Biochemist: The target is an archaeal transcription regulator AsnC/Lrp ligand binding domain-containing protein: MVRGHILITTAPGEMRDIRERIESLSNIKSVEMVTGPYDLIAQAEAEDLSTLTSTVLDNIRHITGVLDTTTCVVIE

The starting antibody Fv, numbered sequentially along each chain, is: VH: QVQLVQSGAEVKKPGASVKVSCKASGYTFTKYAINWVRQAPRQGLEWMGMILPGGGYTRYAQKFKDRVTMTRDTSTSTVYMELSSLRSEDTAVYYCARAAHDGYLEYIAYWGQGTLVTVSS VL: DIVMTQTPLSLSVTPGQPASISCRSSESLTLADGNSLLYWYLHKPGQPPQLLIYLASNRASGVPDRFSGSGSGTDFTLKISRVEAEDVGVYYCMQSYDKPDTFGGGTKVEIK

Backbone model:
């Protein structure tokens, strides 16, 4: 199991809708709306790094209104 | 159920601007992107850009970026596309089109009736 | 921009016979999960375009089962198992893998 924090910026006014769509993804454990330079932080778990990467690139980054992502892989 | 009703045909001179409206009904206006696609006579379909009506975020095709502005009015569930500095090559039918979702993915699914814009001297 | 190339440019089909339209993209449209961000539209005379196929192979609601989509990567096909008079129009493929969304040049289908 690999864990990551995905730091997400969204288009203005779209945070709640985007959170809802990200929360529907099977590898996403939670999504929090936050203050600071990001809008959302998603907690992700995957079997391997390639699955975690595809969750970001194939799923999250293809959601309309997601502007940028930064993935912080948890070092165990 | 989902309806997109566009404003009527327009005739414009070169150098003018046109603003086409697209009134949405039958769904929650702010949950789905509206795209604009045009078709010139004897030509294919060309994507111009899109707007997210919730916050008003827009993305334009590079070809139109300097001449197109997309806006919305959430109180009337209406989006607008304004194209400035018109040329004869801008003669086309302009469509608004709503996205649909399949899980996290979205794609153009529901189309307005089209608005003919004719640019002639 | 992703270039979408359709072939043929036109088809003249005897009613009840099959038709096949090819769409090729300049870059892969297929995600790691196997979803291909490729769509088919029919533009009938006097009507707005209508969605036929989404995600390469799924029929949109109300679309007859004689329409089927297939393919992955850069090569996609729309098949009509038996062409009917109501199928006349211009067929477009479209990709949403990268912005801007881009359409193929269209394939005109006529009854001969």
């Amino acid at each position: 199991m690999v864990r990551g924090h995905i730091l997400i910026t969204t288009a203005p006014g779209e945070m709640r809708d985007i959170r809802e769509r990200i929360e529907s993804l099977s590898n996403i454990k939670s999504v929090e709306m936050v203050t600071g330079p990001y809008d959302l932080i998603a907690q992700a778990e995957a079997e391997d790094l390639s699955t975690l990467t595809s969750t970001v690139l194939d799923n999250i980054r293809h959601i309309t209104g997601v502007l940028d992502t930064t993935t912080c892989v948890v070092i165990e | 159920q989902v309806q997109l009703v566009q404003s009527g045909a327009e005739v414009k001179k070169p150098g003018a601007s046109v603003k086409v409206s697209c009134k949405a009904s039958g769904y929650t206006f702010t949950k789905y992107a509206i795209n604009w696609v045009r078709q010139a006579p004897r030509q294919g379909l060309e994507w111009m850009g899109m707007i997210l009506p919730g916050g008003g975020y827009t993305r334009y095709a590079q070809k139109f970026k300097d001449r197109v502005t997309m806006t919305r009015d959430t109180s009337t569930s209406t989006v607008y596309m304004e194209l400035s500095s018109l040329r004869s090559e801008d003669t086309a039918v302009y469509y608004c089109a709503r996205a649909a979702h399949d899980g996290y993915l979205e794609y153009i699914a529901y189309w307005g009736q089209g608005t003919l814009v004719t640019v002639s001297s | 921009d992703i270039v979408m190339t359709q072939t043929p440019l036109s088809l003249s089909v005897t009613p009840g016979q099959p038709a096949s339209i090819s769409c090729r993209s300049s870059e892969s449209l297929t995600l790691a999960d196997g979803n291909s961000l490729l769509y088919w539209y029919l533009h009938k005379p006097g009507q707005p375009p209508q969605l036929l196929i989404y995600l390469a192979s799924n029929r949109a609601s109300g679309v007859p089962d004689r329409f089927s989509g297939s393919g992955s990567g850069t090569d996609f096909t729309l098949k009509i198992s038996r062409v009917e008079a109501e199928d006349v129009g211009v067929y477009y493929c479209m990709q949403s893998y990268d912005k801007p969304d881009t359409f193929g040049g269209g394939t005109k289908v006529e009854i001969k």

Structural biologist: Every structure and effect we discuss is predicted, and none is measured.

Biochemist: What happens with VH L52Y and VL Y97P?

Structural biologist: Predicted affinity falls sharply. In the starting sequence, VH L52 rests against target E14 and T64, and VL Y97 has a backbone hydrogen bond with target H62. The variant has no reliable binding geometry. Tyrosine may crowd the first site, or proline may distort CDR-L3.

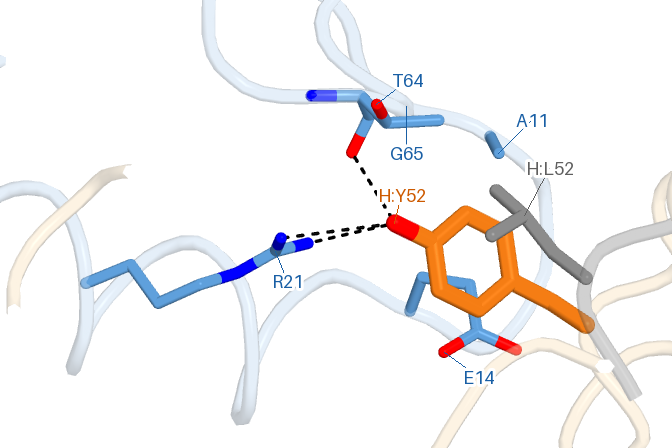
VH L52Y near target E14 and T64, with the old side chain gray, the new one orange and target residues blue. Dashes in these pictures mark polar contacts in a single prediction; the text follows the consensus of the predictions, so the two can differ.

Biochemist: How about VH G55A with VH E106D?

Structural biologist: That variant ranks far lower. In the parent sequence, our best so far, VH G55 has a backbone hydrogen bond with target E14, while VH E106 forms a salt bridge with target R21 and a hydrogen bond with T64. Alanine restricts the backbone and aspartate shortens the acid's reach, but their contacts are uncertain.

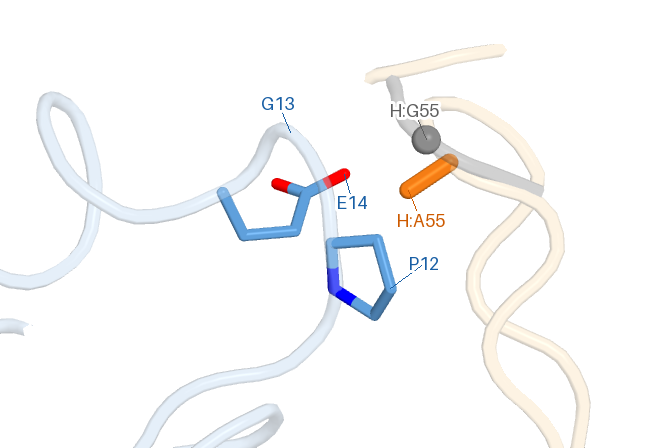
VH G55A beside target P12, G13 and E14.

Biochemist: And VH G103Q with VH E106H?

Structural biologist: Predicted binding is greatly reduced, and the antibody cannot be placed confidently. VH G103 only grazes target R21, where glutamine adds bulk. Histidine at VH 106 removes the negative charge paired with that arginine. Either could contribute.

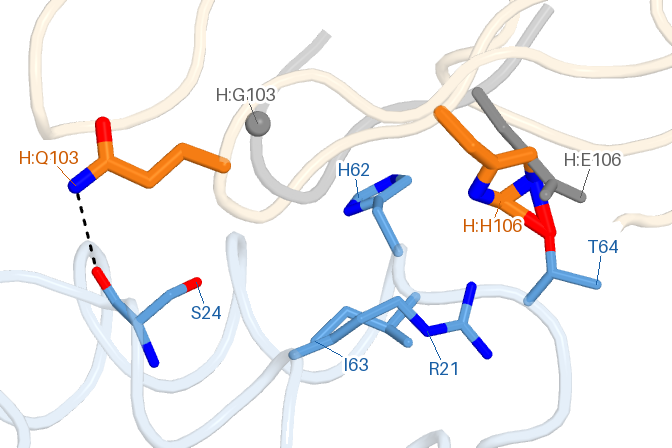
VH E106H and G103Q near target R21 and T64.

Biochemist: What about VH Y104T, L105K and E106T, plus VL L31Y?

Structural biologist: The modelled interaction gets much weaker. VH Y104 normally lies against target L25, N59 and I63, VH L105 brushes target R21, and VL L31 touches target H62. The new arrangement is unclear, but the threonines give up an aromatic surface and an acid, while lysine could repel target R21.

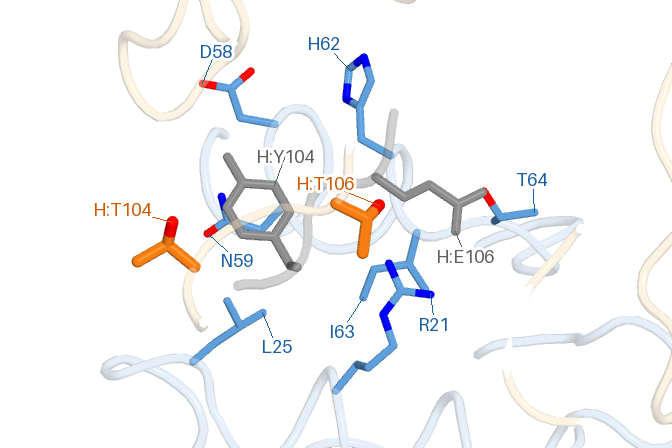
VH Y104T and E106T overlaid on the parent pose, near target R21, L25, N59 and T64.

Biochemist: Suppose we combine VH L52F, G54Y and G55R with VL L31F?

Structural biologist: Predicted affinity decreases steeply, with no dependable pose. In the parent, all three VH positions border target E14, though VH G54 hardly reaches it, and VL L31 meets target H62. Every replacement is larger, so crowding is plausible.

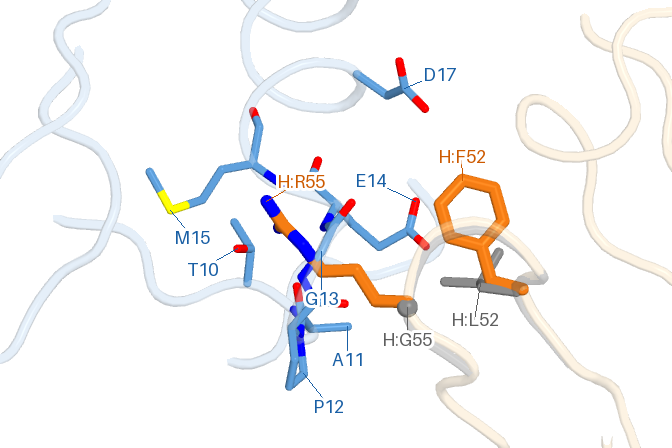
VH L52F and G55R overlaid on the parent pose, near target P12, G13 and E14.

Biochemist: What does VH H101D do alone?

Structural biologist: It ranks lower. VH H101 leans on target R21, and aspartate's contacts cannot be assigned confidently. An acid beside arginine sounds attractive, but it may not compensate for losing the ring's packing.

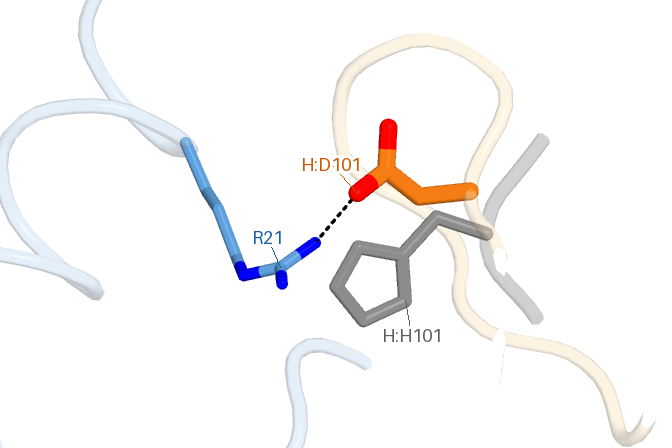
VH H101D beside target R21.

Biochemist: And VL A32S with VL K99Y?

Structural biologist: Predicted binding is improved, and both mutations enter the parent sequence. VL S32 keeps alanine's backbone hydrogen bond with target D58 but loses its packing against S54. VL K99 has no consistent contact, whereas tyrosine lightly touches target T64. Nearby, VL Y97 gains packing against target H62. CDR-L3 may sit more snugly, though neither mutation can take sole credit.

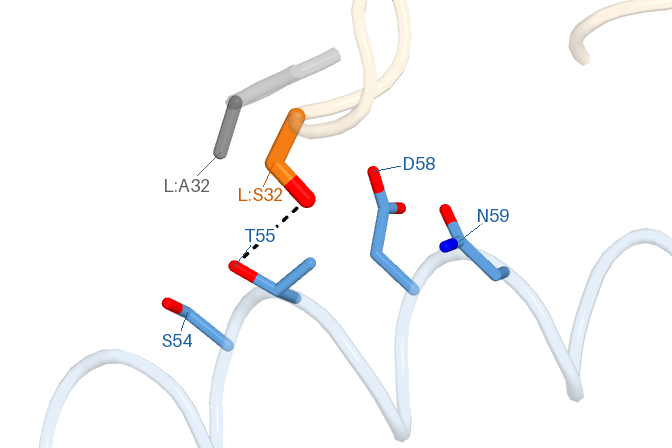
VL A32S near target S54, T55, D58 and N59.

Biochemist: What about VH E106D by itself?

Structural biologist: Predicted affinity falls a long way. Glutamate reaches both target R21 and T64, while the aspartate variant has no trustworthy pose. The charge is the same, which suggests that reach matters in this parent sequence.

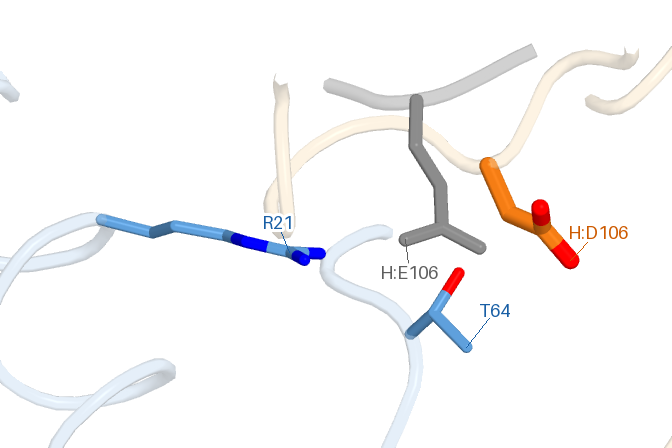
VH E106D overlaid on the parent pose, beside target R21 and T64.

Biochemist: How do VH Y57V and E106T fare?

Structural biologist: Together they rank far lower. The VH Y57 ring covers target A11 and L67, a hydrophobic patch that valine may be too short to span. Threonine also cannot replace the salt bridge from VH E106 to target R21. Both explanations are inferences, since the variant's placement is uncertain.

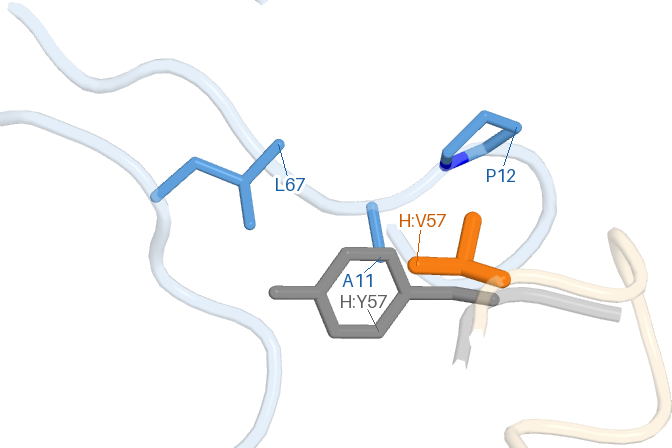
VH Y57V overlaid on the parent pose, near target A11, P12 and L67.

Biochemist: What comes of VH G55S with VH H101Y?

Structural biologist: The modelled interaction gets weaker. VH S55 retains the backbone hydrogen bond with target E14, adding packing and further hydrogen bonding there. Tyrosine at VH 101 packs and hydrogen bonds with target R21, as histidine does in this parent. However, VH E106 loses its salt bridge to that arginine, which may outweigh the gains.

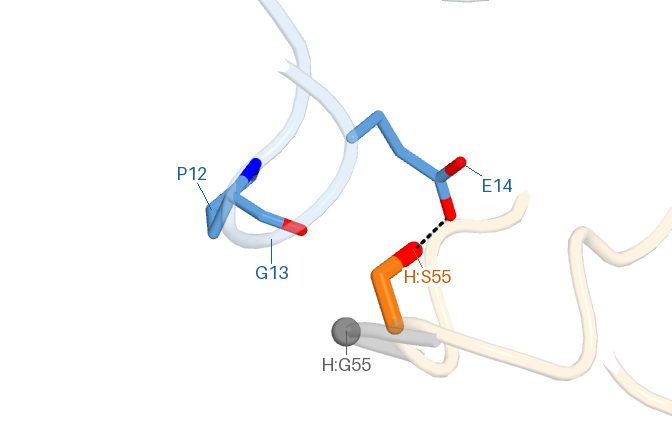
VH G55S beside target P12, G13 and E14.

Biochemist: And VH G103S and Y104I with VL S32P and Y99L?

Structural biologist: Predicted binding is severely reduced, leaving the new contacts unresolved. Isoleucine lacks the ring and hydroxyl of VH Y104, which packs broadly and hydrogen bonds with target N59. Proline could disturb the backbone bond between VL S32 and target D58. VH G103 and VL Y99 only skim target R21 and T64, respectively, but their mutations may matter too.

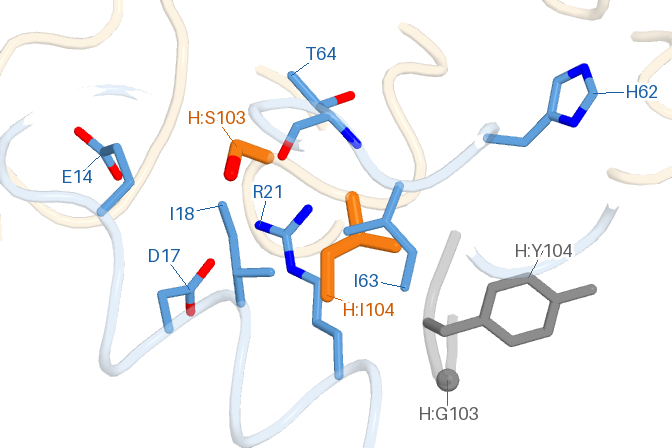
VH Y104I and G103S overlaid on the parent pose, near target R21, H62 and I63.

Biochemist: What is the effect of VH L52N?

Structural biologist: Predicted affinity decreases greatly, and no convincing pose emerges. Leucine offers a nonpolar surface to target E14 and T64. Asparagine is similar in size but polar, so this position appears to need hydrophobic packing despite its polar neighbours.

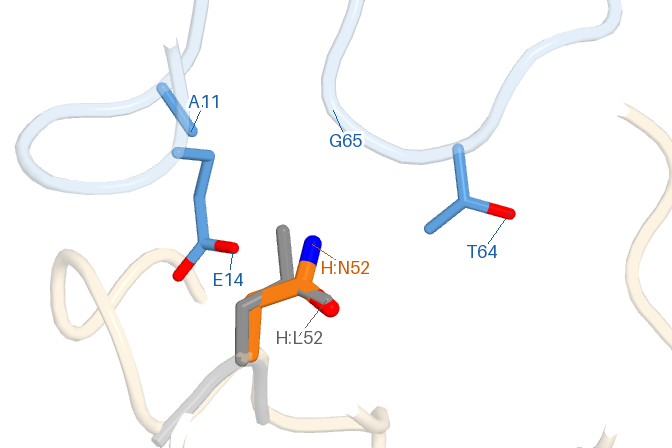
VH L52N overlaid on the parent pose, near target E14 and T64.

Biochemist: What about VH H101R?

Structural biologist: Predicted affinity rises, so arginine joins the parent sequence. It loses histidine's hydrogen bond with target R21 but keeps the packing and adds a salt bridge to target D17. VH Y104 also regains a backbone hydrogen bond with target R21. These gains apparently outweigh bringing two positive charges together. The proximity of target D17 may also explain why aspartate suits VH 101 poorly.

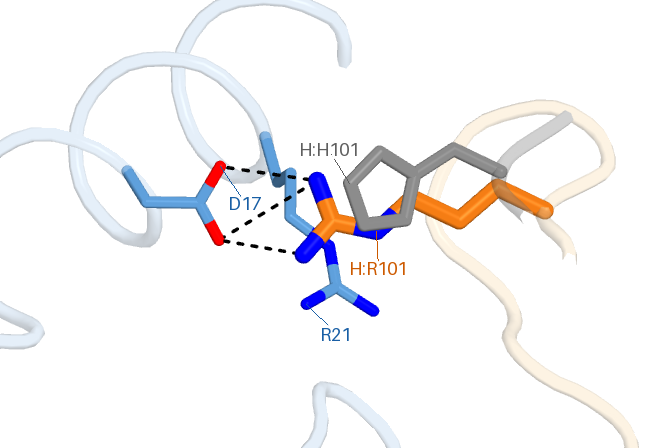
VH H101R beside target D17 and R21.

Biochemist: And VH Y104L with VH L105W?

Structural biologist: That pair ranks much lower. VH L104 keeps the backbone bond with target R21 and packs against target R21, L25 and I63, but loses tyrosine's packing and hydrogen bond with N59. VH W105 presses against target N59 and H62, whereas leucine only brushes R21 and H62. The added packing seems a poor substitute for tyrosine's contacts, although tryptophan could carry its own cost.

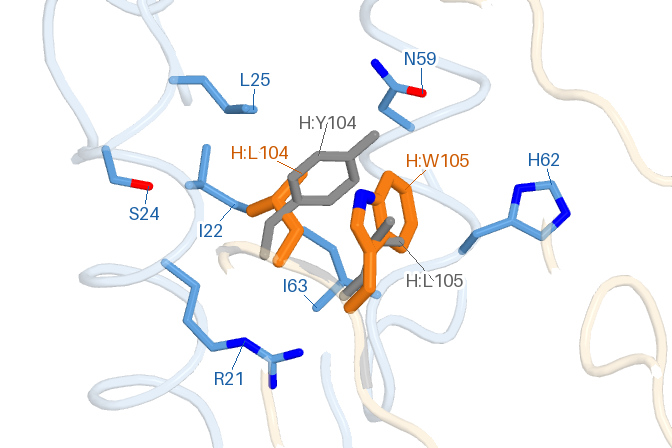
VH Y104L and L105W near target R21, L25, N59 and H62.

Biochemist: What happens with VH G55A, Y57F, D102Y and E106D?

Structural biologist: The modelled interaction gets stronger, and all four are kept. VH A55 packs against target P12, replacing glycine's backbone hydrogen bond with that residue in this parent. VH F57 holds on to target A11 and L67 and also reaches P12. Neither residue at VH 102 makes a lasting contact. VH D106 preserves the salt bridge to target R21 and hydrogen bond to T64, while giving up packing against R21. Elsewhere, VH L105 settles against target H62, and VL D33 loses a hydrogen bond to target N59.

Nonpolar packing around target P12 may help, but no mutation is isolated here. VH E106D sharply reduces predicted binding in earlier backgrounds, alone or with VH G55A, so its acceptance presumably depends on neighbours such as VH R101, F57 or Y102. The contacts do not reveal which.

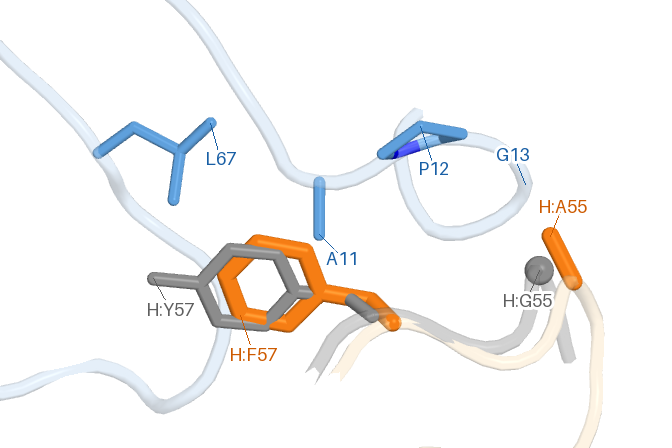
VH Y57F and G55A near target A11, P12 and L67.

Biochemist: Which sequence is best overall?

Structural biologist: That last variant, which ranks far higher than the start and has a confidently predicted interface: VH: QVQLVQSGAEVKKPGASVKVSCKASGYTFTKYAINWVRQAPRQGLEWMGMILPGAGFTRYAQKFKDRVTMTRDTSTSTVYMELSSLRSEDTAVYYCARAARYGYLDYIAYWGQGTLVTVSS VL: DIVMTQTPLSLSVTPGQPASISCRSSESLTLSDGNSLLYWYLHKPGQPPQLLIYLASNRASGVPDRFSGSGSGTDFTLKISRVEAEDVGVYYCMQSYDYPDTFGGGTKVEIK

It carries VH G55A, Y57F, H101R, D102Y and E106D, with VL A32S and K99Y.

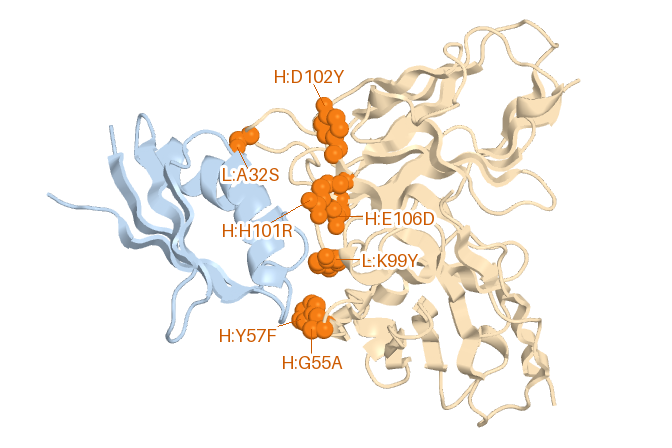
The final complex, with the target pale blue, the binder pale orange and side chains that differ from the start as orange spheres.

Biochemist: So what does this target want from a binder?

Structural biologist: The predictions favor complementary charges in CDR-H3: arginine at VH 101 for target D17, and an acid at VH 106 for target R21 and T64. Between them, tyrosine at VH 104 covers target L25 and I63 and hydrogen bonds with N59.

In CDR-H2 they favor nonpolar packing, with leucine at VH 52 against target E14 and T64, a small residue at VH 55 beside target P12, and an aromatic ring at VH 57 over target A11, P12 and L67. VH L105 and VL L31, L37 and Y97 surround target H62 with aliphatic and aromatic side chains, while the small VL S32 rests against target T55.

They argue against asparagine at VH 52 and aspartate at VH 101. Variants that put bulky residues at VH 52, 54 or 55, replace VH Y104 or remove the VH 106 acid also rank far lower, though always with other mutations present. Glutamate is the safer acid at VH 106, since the predictions accept aspartate only in the final combination.